# Mutating a minibinder against Zymoseptoria tritici Med21

The target was Mediator of RNA polymerase II transcription subunit 21 (Med21) from Zymoseptoria tritici: MDITDAPRTPPEADEREQYSQCVALIGERMFDDAVLLLRNLVAELEGRDRNAIPSKEFMLQEIGALRLLVHGLEGLGRDEEARRKEEEVEMKQLQLELMG

The starting design was a 70-residue minibinder: SVRRKKRRLERLLREFKAEIRGKSPEAARDLRFLADAIEAGLNMVDIPEALLDPLIEFAIEARDRFRARQ

The two are predicted to dock like this:
Amino acid sequence: MDITDAPRTPPEADEREQYSQCVALIGERMFDDAVLLLRNLVAELEGRDRNAIPSKEFMLQEIGALRLLVHGLEGLGRDEEARRKEEEVEMKQLQLELMG
Amino acid sequence: SVRRKKRRLERLLREFKAEIRGKSPEAARDLRFLADAIEAGLNMVDIPEALLDPLIEFAIEARDRFRARQ
């Protein structure tokens, strides 16, 4: 728990940098590193989802991160994990469509 | 500008989707990844130019590699 100097800035600045790193890592076929970062990014986004009513922008961020995670897992040959994450993407896409 | 870079990515996305058509998932894996990354970036509200630049660079490099393999 942060005692002082807790940033009030949106976490999107850190998340945007993590997204860029993950894209670069997958593009260079460094799937192990990409999956590690993407699991952390997804966990952060899902934690925020639990604490607030999601917006369309936030849902799109989660979907984007999950889609990249699927590609990293497929790159490692972890097809069952990739399929489970793709199911999560499908569920979030449906939720996004119901939001309007 | 962000608008011009988004338009560039939209054109690349259309090219990649057209090239993916009729290929096995394994043969088109890199293009599927780039298409998904481009779409995620295009759907991001208030995306900065710095995030779009590496997407464009990777997309162009992948397109060139794909064309060189043919």

The site lay mainly on two helical stretches of the target, Arg16 to Glu28 and Leu60 to Glu74. It mixed hydrophobic residues such as Val23, Ile26 and Leu68 with charged ones such as Arg16, Glu28 and Arg67.

Every structure and outcome here was computed, and none was measured. Each variant carried binder mutations made on the working design, the best so far, and was compared with it. The starting design had no reliably modelled position on the target.

## F33L+A37M+E39Y

Phe33, Ala37 and Glu39, all in the binder's second helix, had no contacts that could be assigned. Replacing them with leucine, methionine and tyrosine decreased predicted affinity. The placement stayed uncertain, leaving no structural explanation.

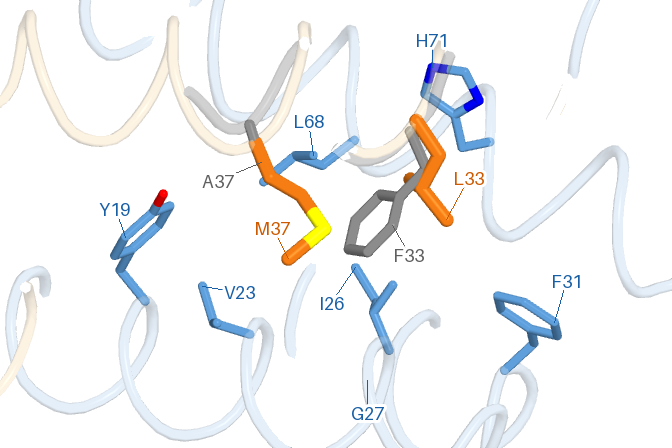
F33L and A37M with target residues including Val23, Ile26 and Leu68, with old side chains gray, new ones orange and target residues blue. Here and below, any dashes link polar atoms that lie close in one sampled model; only those that persist from model to model count as bonds in the text.

## E39K

This mutation reversed the charge of binder Glu39, whose partners were unknown. The result was a predicted loss. Without a dependable complex, it only hinted that an acid suited this position better than a base.

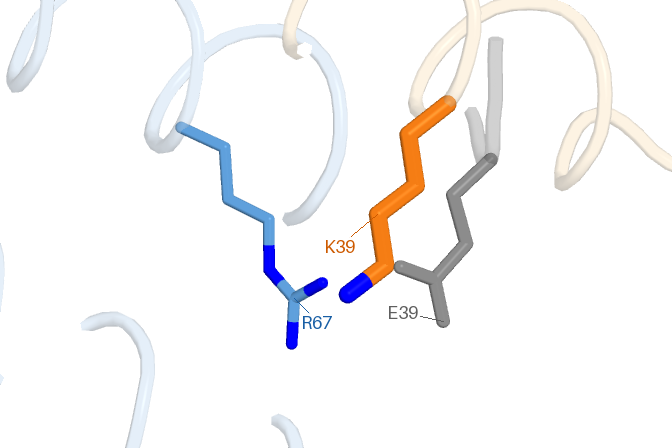
E39K with target Arg67.

## D36E

Binder Asp36, a turn earlier in the same helix and also without known partners, was lengthened by a methylene. Predicted affinity decreased although the charge was preserved. The binder still had no settled position to show why.

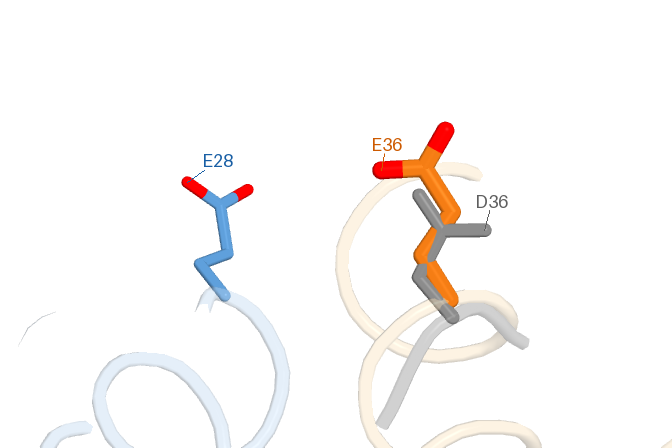
D36E with target Glu28, the old binder superposed on the new pose.

## D36Y

The same unplaced aspartate became a large, neutral tyrosine. This too gave a predicted loss and no trustworthy interface. Neither a longer acid nor a ring had improved on binder Asp36.

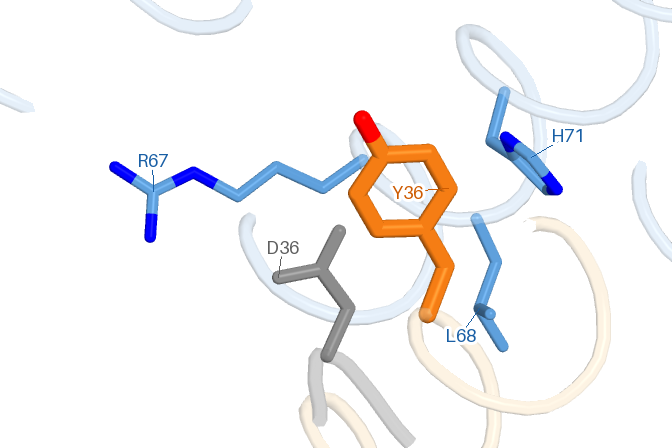
D36Y with target Arg67, Leu68 and His71.

## A40F

Binder Ala40, late in the second helix and with no assigned contacts, became phenylalanine. Predicted affinity increased, and the variant became the working design.

The binder now had a defined position, with its new ring against target Tyr19, Leu41, Gln61, Gly64, Ala65 and Leu68. Glycine and alanine leave room on a helix surface, and the ring probably filled a hollow that a methyl group could not. Along the same binder helix, Phe33 met a hydrophobic patch around target Val23, while Asp36 and Glu39 met target Arg67.

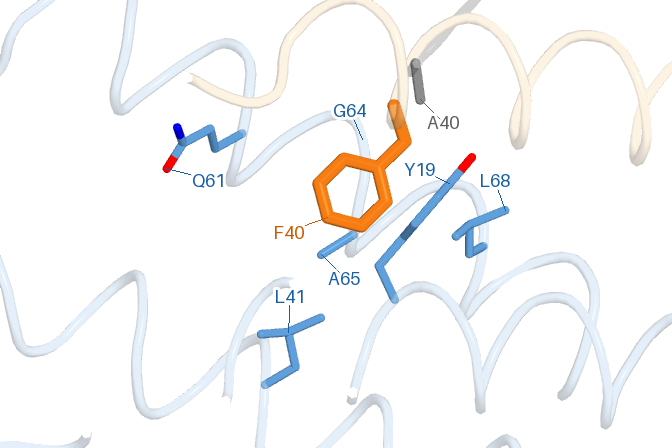
A40F with target Tyr19, Leu41, Gln61, Gly64, Ala65 and Leu68.

## I47T

Ile47, in the loop between the binder's second and third helices, only grazed target Tyr19. Threonine in its place produced a predicted loss, and the placement became unreliable again. So light a contact did not explain the result.

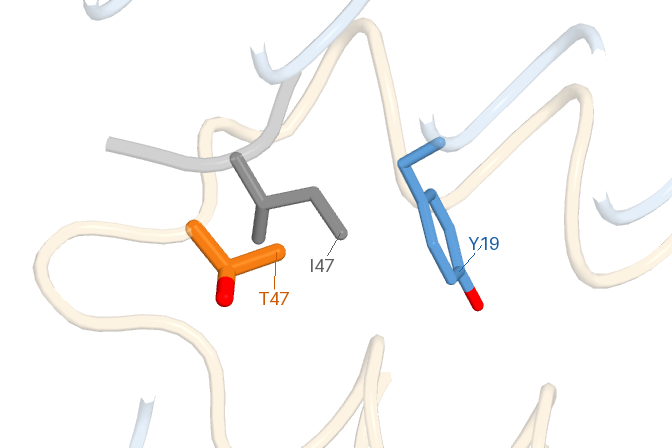
I47T with target Tyr19.

## R29A+V45I+D46E

Binder Arg29, in the second helix, brushed target His71. In the loop, binder Val45 and Asp46 made backbone hydrogen bonds to target Arg16, and Val45 also rested on target Glu57. With the arginine trimmed and both loop residues enlarged, predicted affinity decreased. No clear binding mode remained. The loop may have been sensitive to added bulk, but R29A could equally have contributed.

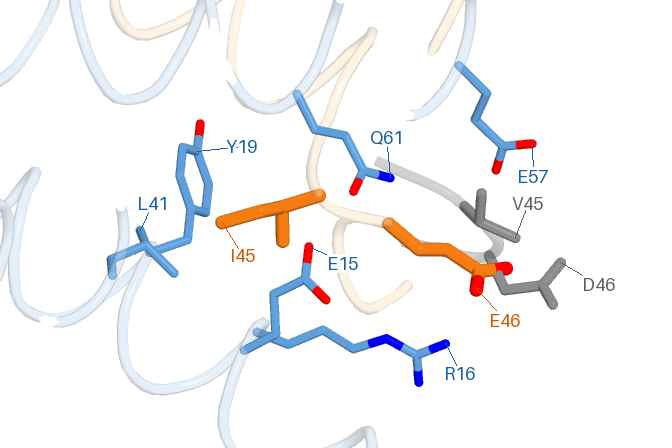
V45I and D46E with target residues including Arg16, Tyr19 and Glu57, the variant superposed on the earlier design's pose.

## N43Q+D46E+P48K

These mutations ran from the binder's loop into its third helix. Asn43 lay against target Leu60, Asp46 made its backbone bond to target Arg16, and Pro48 leaned on that same arginine. A large predicted loss followed, and the binder could no longer be placed. Lysine beside an arginine could be repulsive, and removing proline could loosen the start of the helix, though neither effect was isolated.

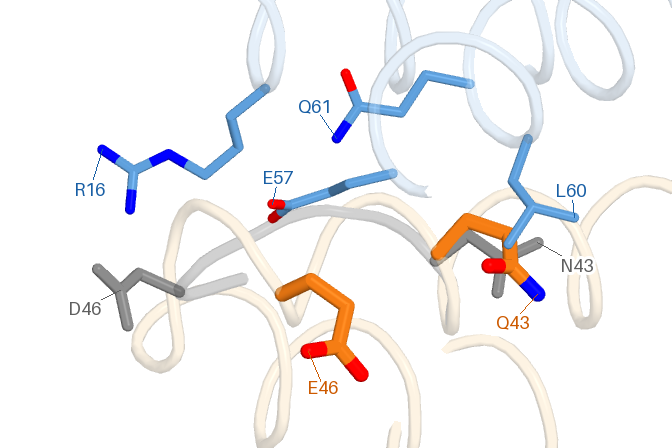
N43Q and D46E with target Arg16, Glu57, Leu60 and Gln61.

## D36Q+E39R+D46K

Binder Asp36 sat against target Arg67, Glu39 formed a salt bridge with it, and Asp46 was bonded through its backbone to target Arg16. Neutralizing the first acid and reversing the other two decreased predicted affinity sharply. The model lost its defined interface. Electrostatics was the likely cause, since positive side chains had been introduced where the target presented arginines.

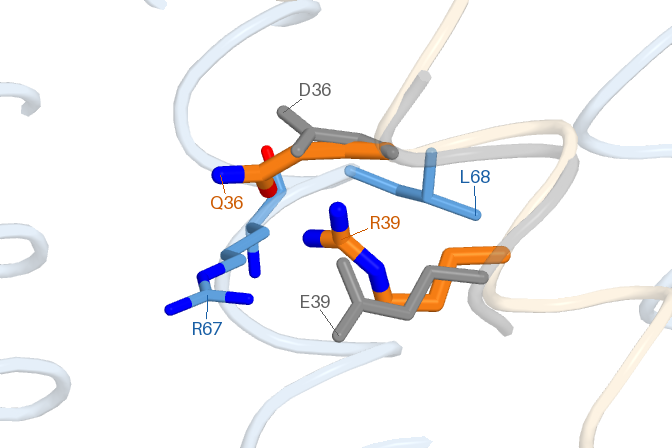
D36Q and E39R with target Arg67 and Leu68, the variant superposed on the earlier design's pose.

## R32K

Arg32, in the binder's second helix, made glancing contact with target Glu74. Lysine kept the charge, yet the outcome was a predicted loss and an uncertain placement. Arginine's longer reach may have mattered, although the original contact was thin evidence for that.

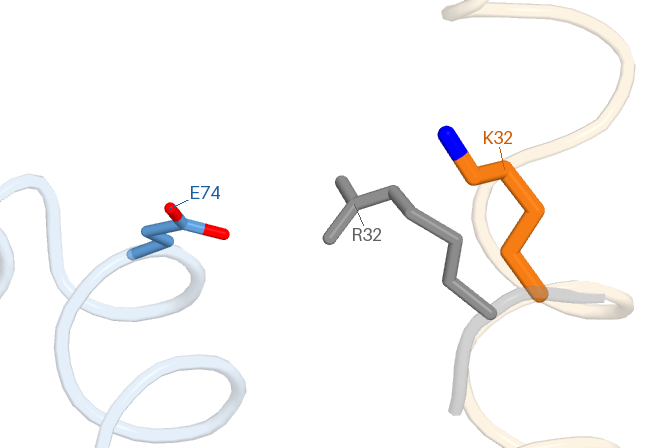
R32K with target Glu74.

## F33E

Binder Phe33 nestled among target Val23, Ile26, Gly27, Leu68 and His71. Changing it to glutamate caused a large predicted loss, with no credible complex left. The patch was mostly nonpolar, so a carboxylate would probably pay to shed its water while replacing little of the ring's packing.

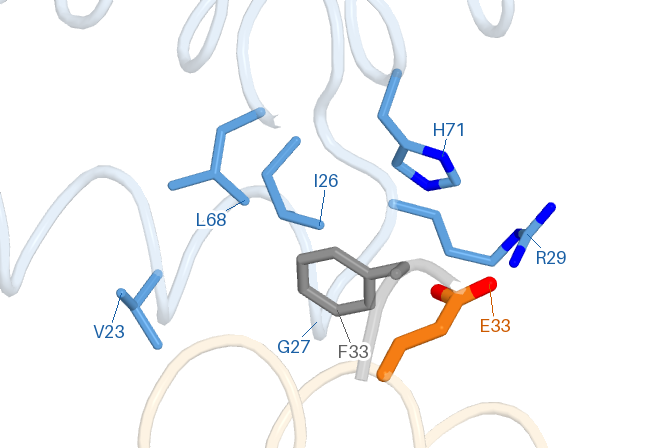
F33E with target residues including Val23, Ile26, Gly27, Leu68 and His71.

## F33L+E39R+L55N

Here binder Phe33 in that patch became leucine, Glu39 of the salt bridge to target Arg67 became arginine, and third-helix Leu55, which skimmed target Tyr19, became asparagine. Predicted affinity fell steeply, and the binder's position was unresolved. Reduced packing and charge repulsion were both plausible, so the variant could not show whether leucine alone would serve at position 33.

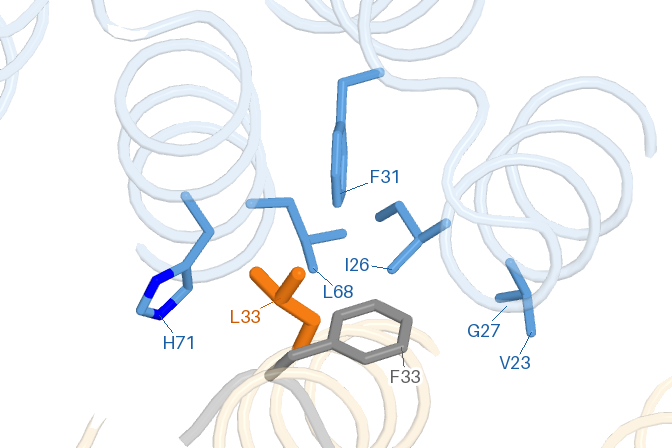
F33L with target residues including Val23, Ile26, Leu68 and His71.

## P54F

Pro54, in the binder's third helix, had no lasting contact with the target. Phenylalanine there brought a large predicted gain and was carried into the working design.

The ring settled on target Ser20 and Val23, and its neighbors engaged too: binder Leu51 and Leu55 against target Tyr19, and binder Phe58 against target Val23. Proline lacks the amide hydrogen needed for regular helical bonding, so the mutation may have both steadied the helix and supplied hydrophobic surface. The third helix now formed a second packing strip beside the one bearing binder Phe33 and Phe40.

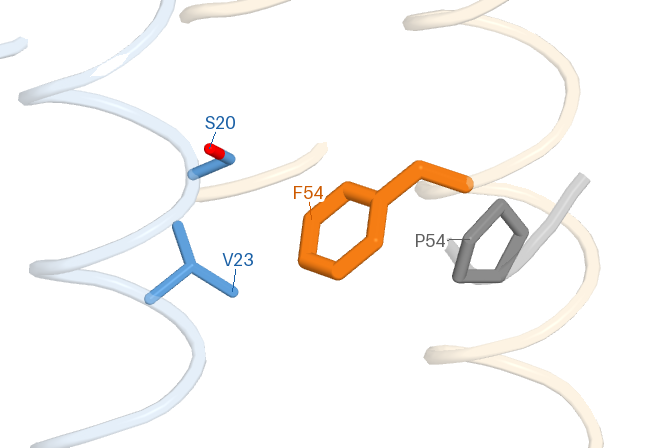
P54F with target Ser20 and Val23.

## D46N

Binder Asp46, with its backbone hydrogen bond to target Arg16, became asparagine, which is similar in shape but neutral. Predicted affinity decreased greatly. The backbone bond survived, which pointed to the side chain: its negative charge probably mattered near the arginine. Glutamate had appeared here only alongside other mutations, in variants with predicted losses, so charge alone was not shown to be enough.

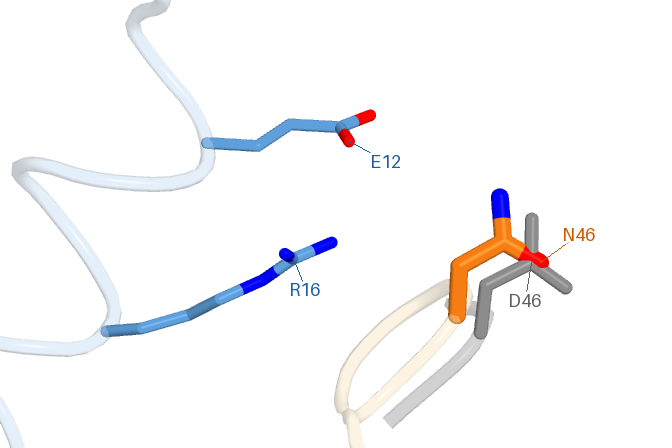
D46N with target Glu12 and Arg16.

## F40Y+F58K+A62L

Binder Phe40 lay against target Tyr19, Gln61, Gly64, Ala65 and Leu68. In the third helix, Phe58 covered target Val23 and Gly27, while Ala62 had no regular partner. Tyrosine, lysine and leucine at these positions together gave a predicted loss.

Binder Tyr40 gained a hydrogen bond to target Glu15 but left target Ala65, and neither Lys58 nor Leu62 held a contact. Binder Phe54 reached target Ala24, while binder Arg29 came close to the like-charged target Arg29. Lost packing and repulsion may have outweighed the new contacts.

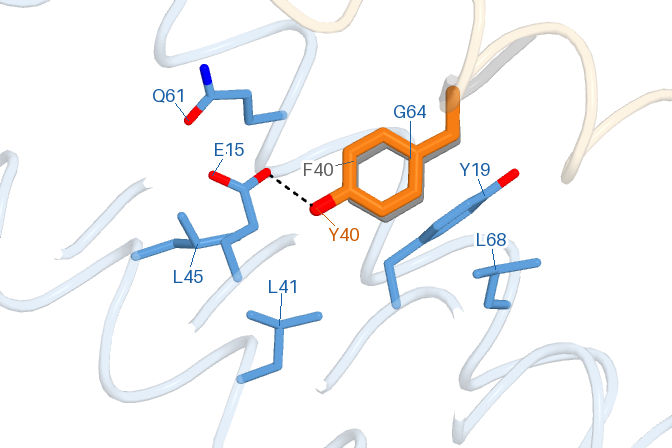
F40Y with target residues including Glu15, Tyr19, Gln61, Gly64 and Leu68.

## V45Q+L55S+F58Y

Binder Val45 touched target Glu57 and bonded through its backbone to target Arg16. Binder Leu55 rested on target Tyr19, and Phe58 on target Val23 and Gly27. Making all three more polar led to a large predicted loss. The binder had no reliable placement, perhaps because its hydrophobic face had been eroded in several places at once.

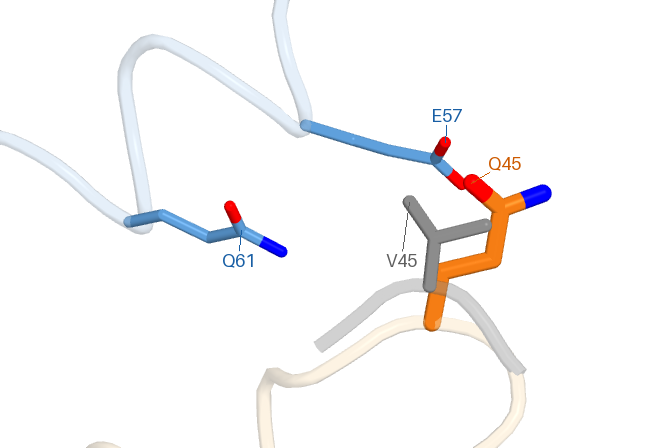
V45Q with target Glu57 and Gln61.

## F58L

Binder Phe58, lying over target Val23 and Gly27, was changed on its own to leucine. Predicted affinity dropped markedly. The leucine only just reached target Val23, and the backbone bond from binder Asp46 to target Arg16 disappeared. Hydrophobicity was evidently insufficient here, and the shorter, branched side chain probably could not extend over the glycine.

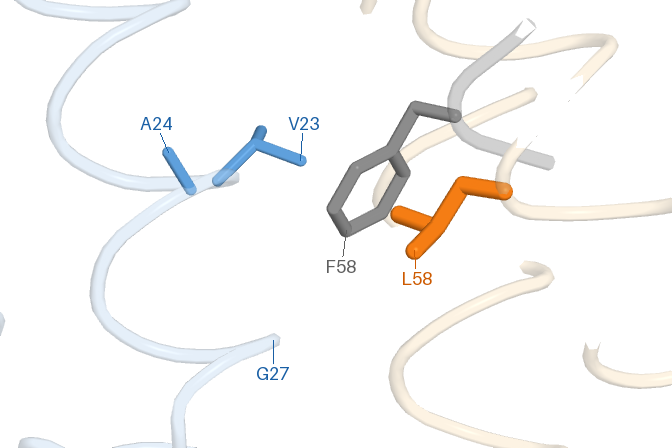
F58L with target Val23, Ala24 and Gly27.

## D30A+I47D+F58K

Asp30, in the binder's second helix, formed a salt bridge with target Arg29. Loop residue Ile47 no longer had a persistent contact, and Phe58 covered target Val23 and Gly27. Alanine, aspartate and lysine in their places increased predicted affinity, and all three entered the working design.

The binder shifted on the target. Its Lys58 lay across target Gly27 and formed a salt bridge with target Glu28, while Ala30 and Asp47 made no steady contacts. Binder Phe40 moved from target Tyr19 toward Ile63, and binder Ala37 lost its backbone bond to target Tyr19 and its packing with Val23. In the loop, binder Val45 gained packing with target Tyr19, and Asp46 with target Arg16.

Lysine's long chain could cover the glycine and still deliver a charge to the glutamate. However, F58K had found no partner in F40Y+F58K+A62L, so its fit probably depended on the shifted pose, and the predicted gain belonged to the combination.

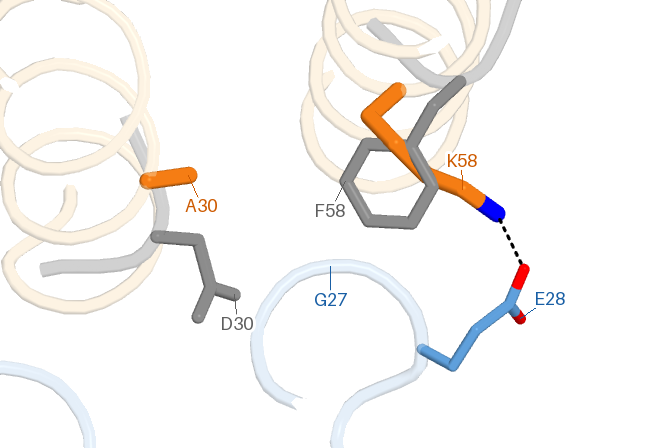
F58K and D30A with target Gly27 and Glu28, the old binder superposed on the new pose.

## R32A+F40K+K58R

Binder Arg32 lightly touched target His71 and Glu74, Phe40 sat on target Ile63, Gly64 and Arg67, and Lys58 crossed target Gly27 to pair with Glu28. Substituting alanine, lysine and arginine resulted in a predicted loss.

Binder Ala32 only brushed target His71, Lys40 merely grazed target Tyr19, Ile63, Arg67 and Gln93, and Arg58 stayed on target Gly27 without the salt bridge. Binder Asn43 and Val45 gained backbone bonds to target Arg16, but Asp46 lost its packing there, and binder Arg69 approached the like-charged target Arg29. Giving up both the ring and the ion pair was a likely cause, though their shares could not be separated.

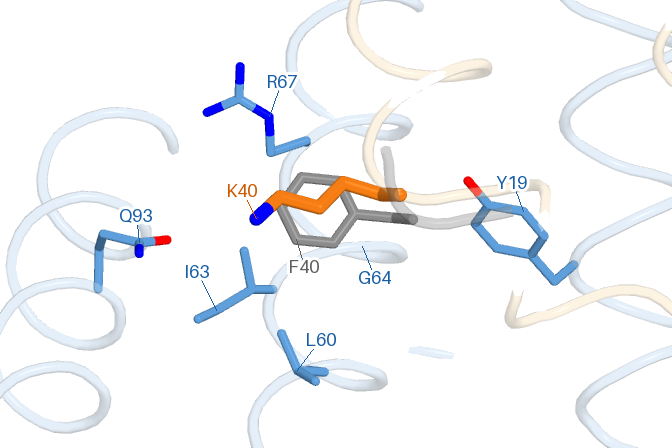
F40K with target residues including Tyr19, Ile63, Gly64, Arg67 and Gln93.

## The final design

The best design carried D30A+A40F+I47D+P54F+F58K, a large predicted gain over the start, and its interface was modelled with confidence.

Its sequence was: SVRRKKRRLERLLREFKAEIRGKSPEAARALRFLADAIEFGLNMVDDPEALLDFLIEKAIEARDRFRARQ

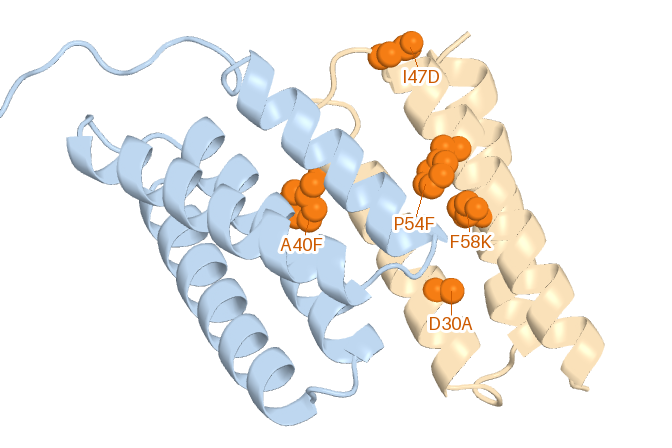
The whole final complex, with the target pale blue, the binder pale orange and the side chains that differ from the start as orange spheres.

## What this target wants from a binder

The predictions favored large aromatic side chains over the target's small and nonpolar helical residues. Binder Phe33 occupied the patch of target Val23, Ile26, Gly27, Leu68 and His71. Phe40 covered target Ile63, Gly64 and Arg67, and Phe54 covered target Val23, Ala24 and Gly27. Single mutations supported all three rings. Smaller hydrophobic residues extended the surface, with binder Met44 and Val45 on target Tyr19, and Leu51 on target Val23.

Around this core, the models favored complementary charges. Binder Asp46 formed a salt bridge with target Arg16, as did binder Glu26 with target Arg29, while binder Asp36 lay against target Arg67 and hydrogen-bonded to His71. Position 58 appeared to need enough reach to cover target Gly27, supplied by phenylalanine in the earlier pose and by lysine, paired with target Glu28, in the final one.

The predictions argued against charged residues in place of the core rings, neutralizing binder Asp46, and putting bases opposite the target's arginines. One such pairing remained, binder Arg65 near target Arg29, and was never tested. Even conservative changes such as D36E, R32K and F58L brought predicted losses, suggesting that length and shape mattered alongside chemical class.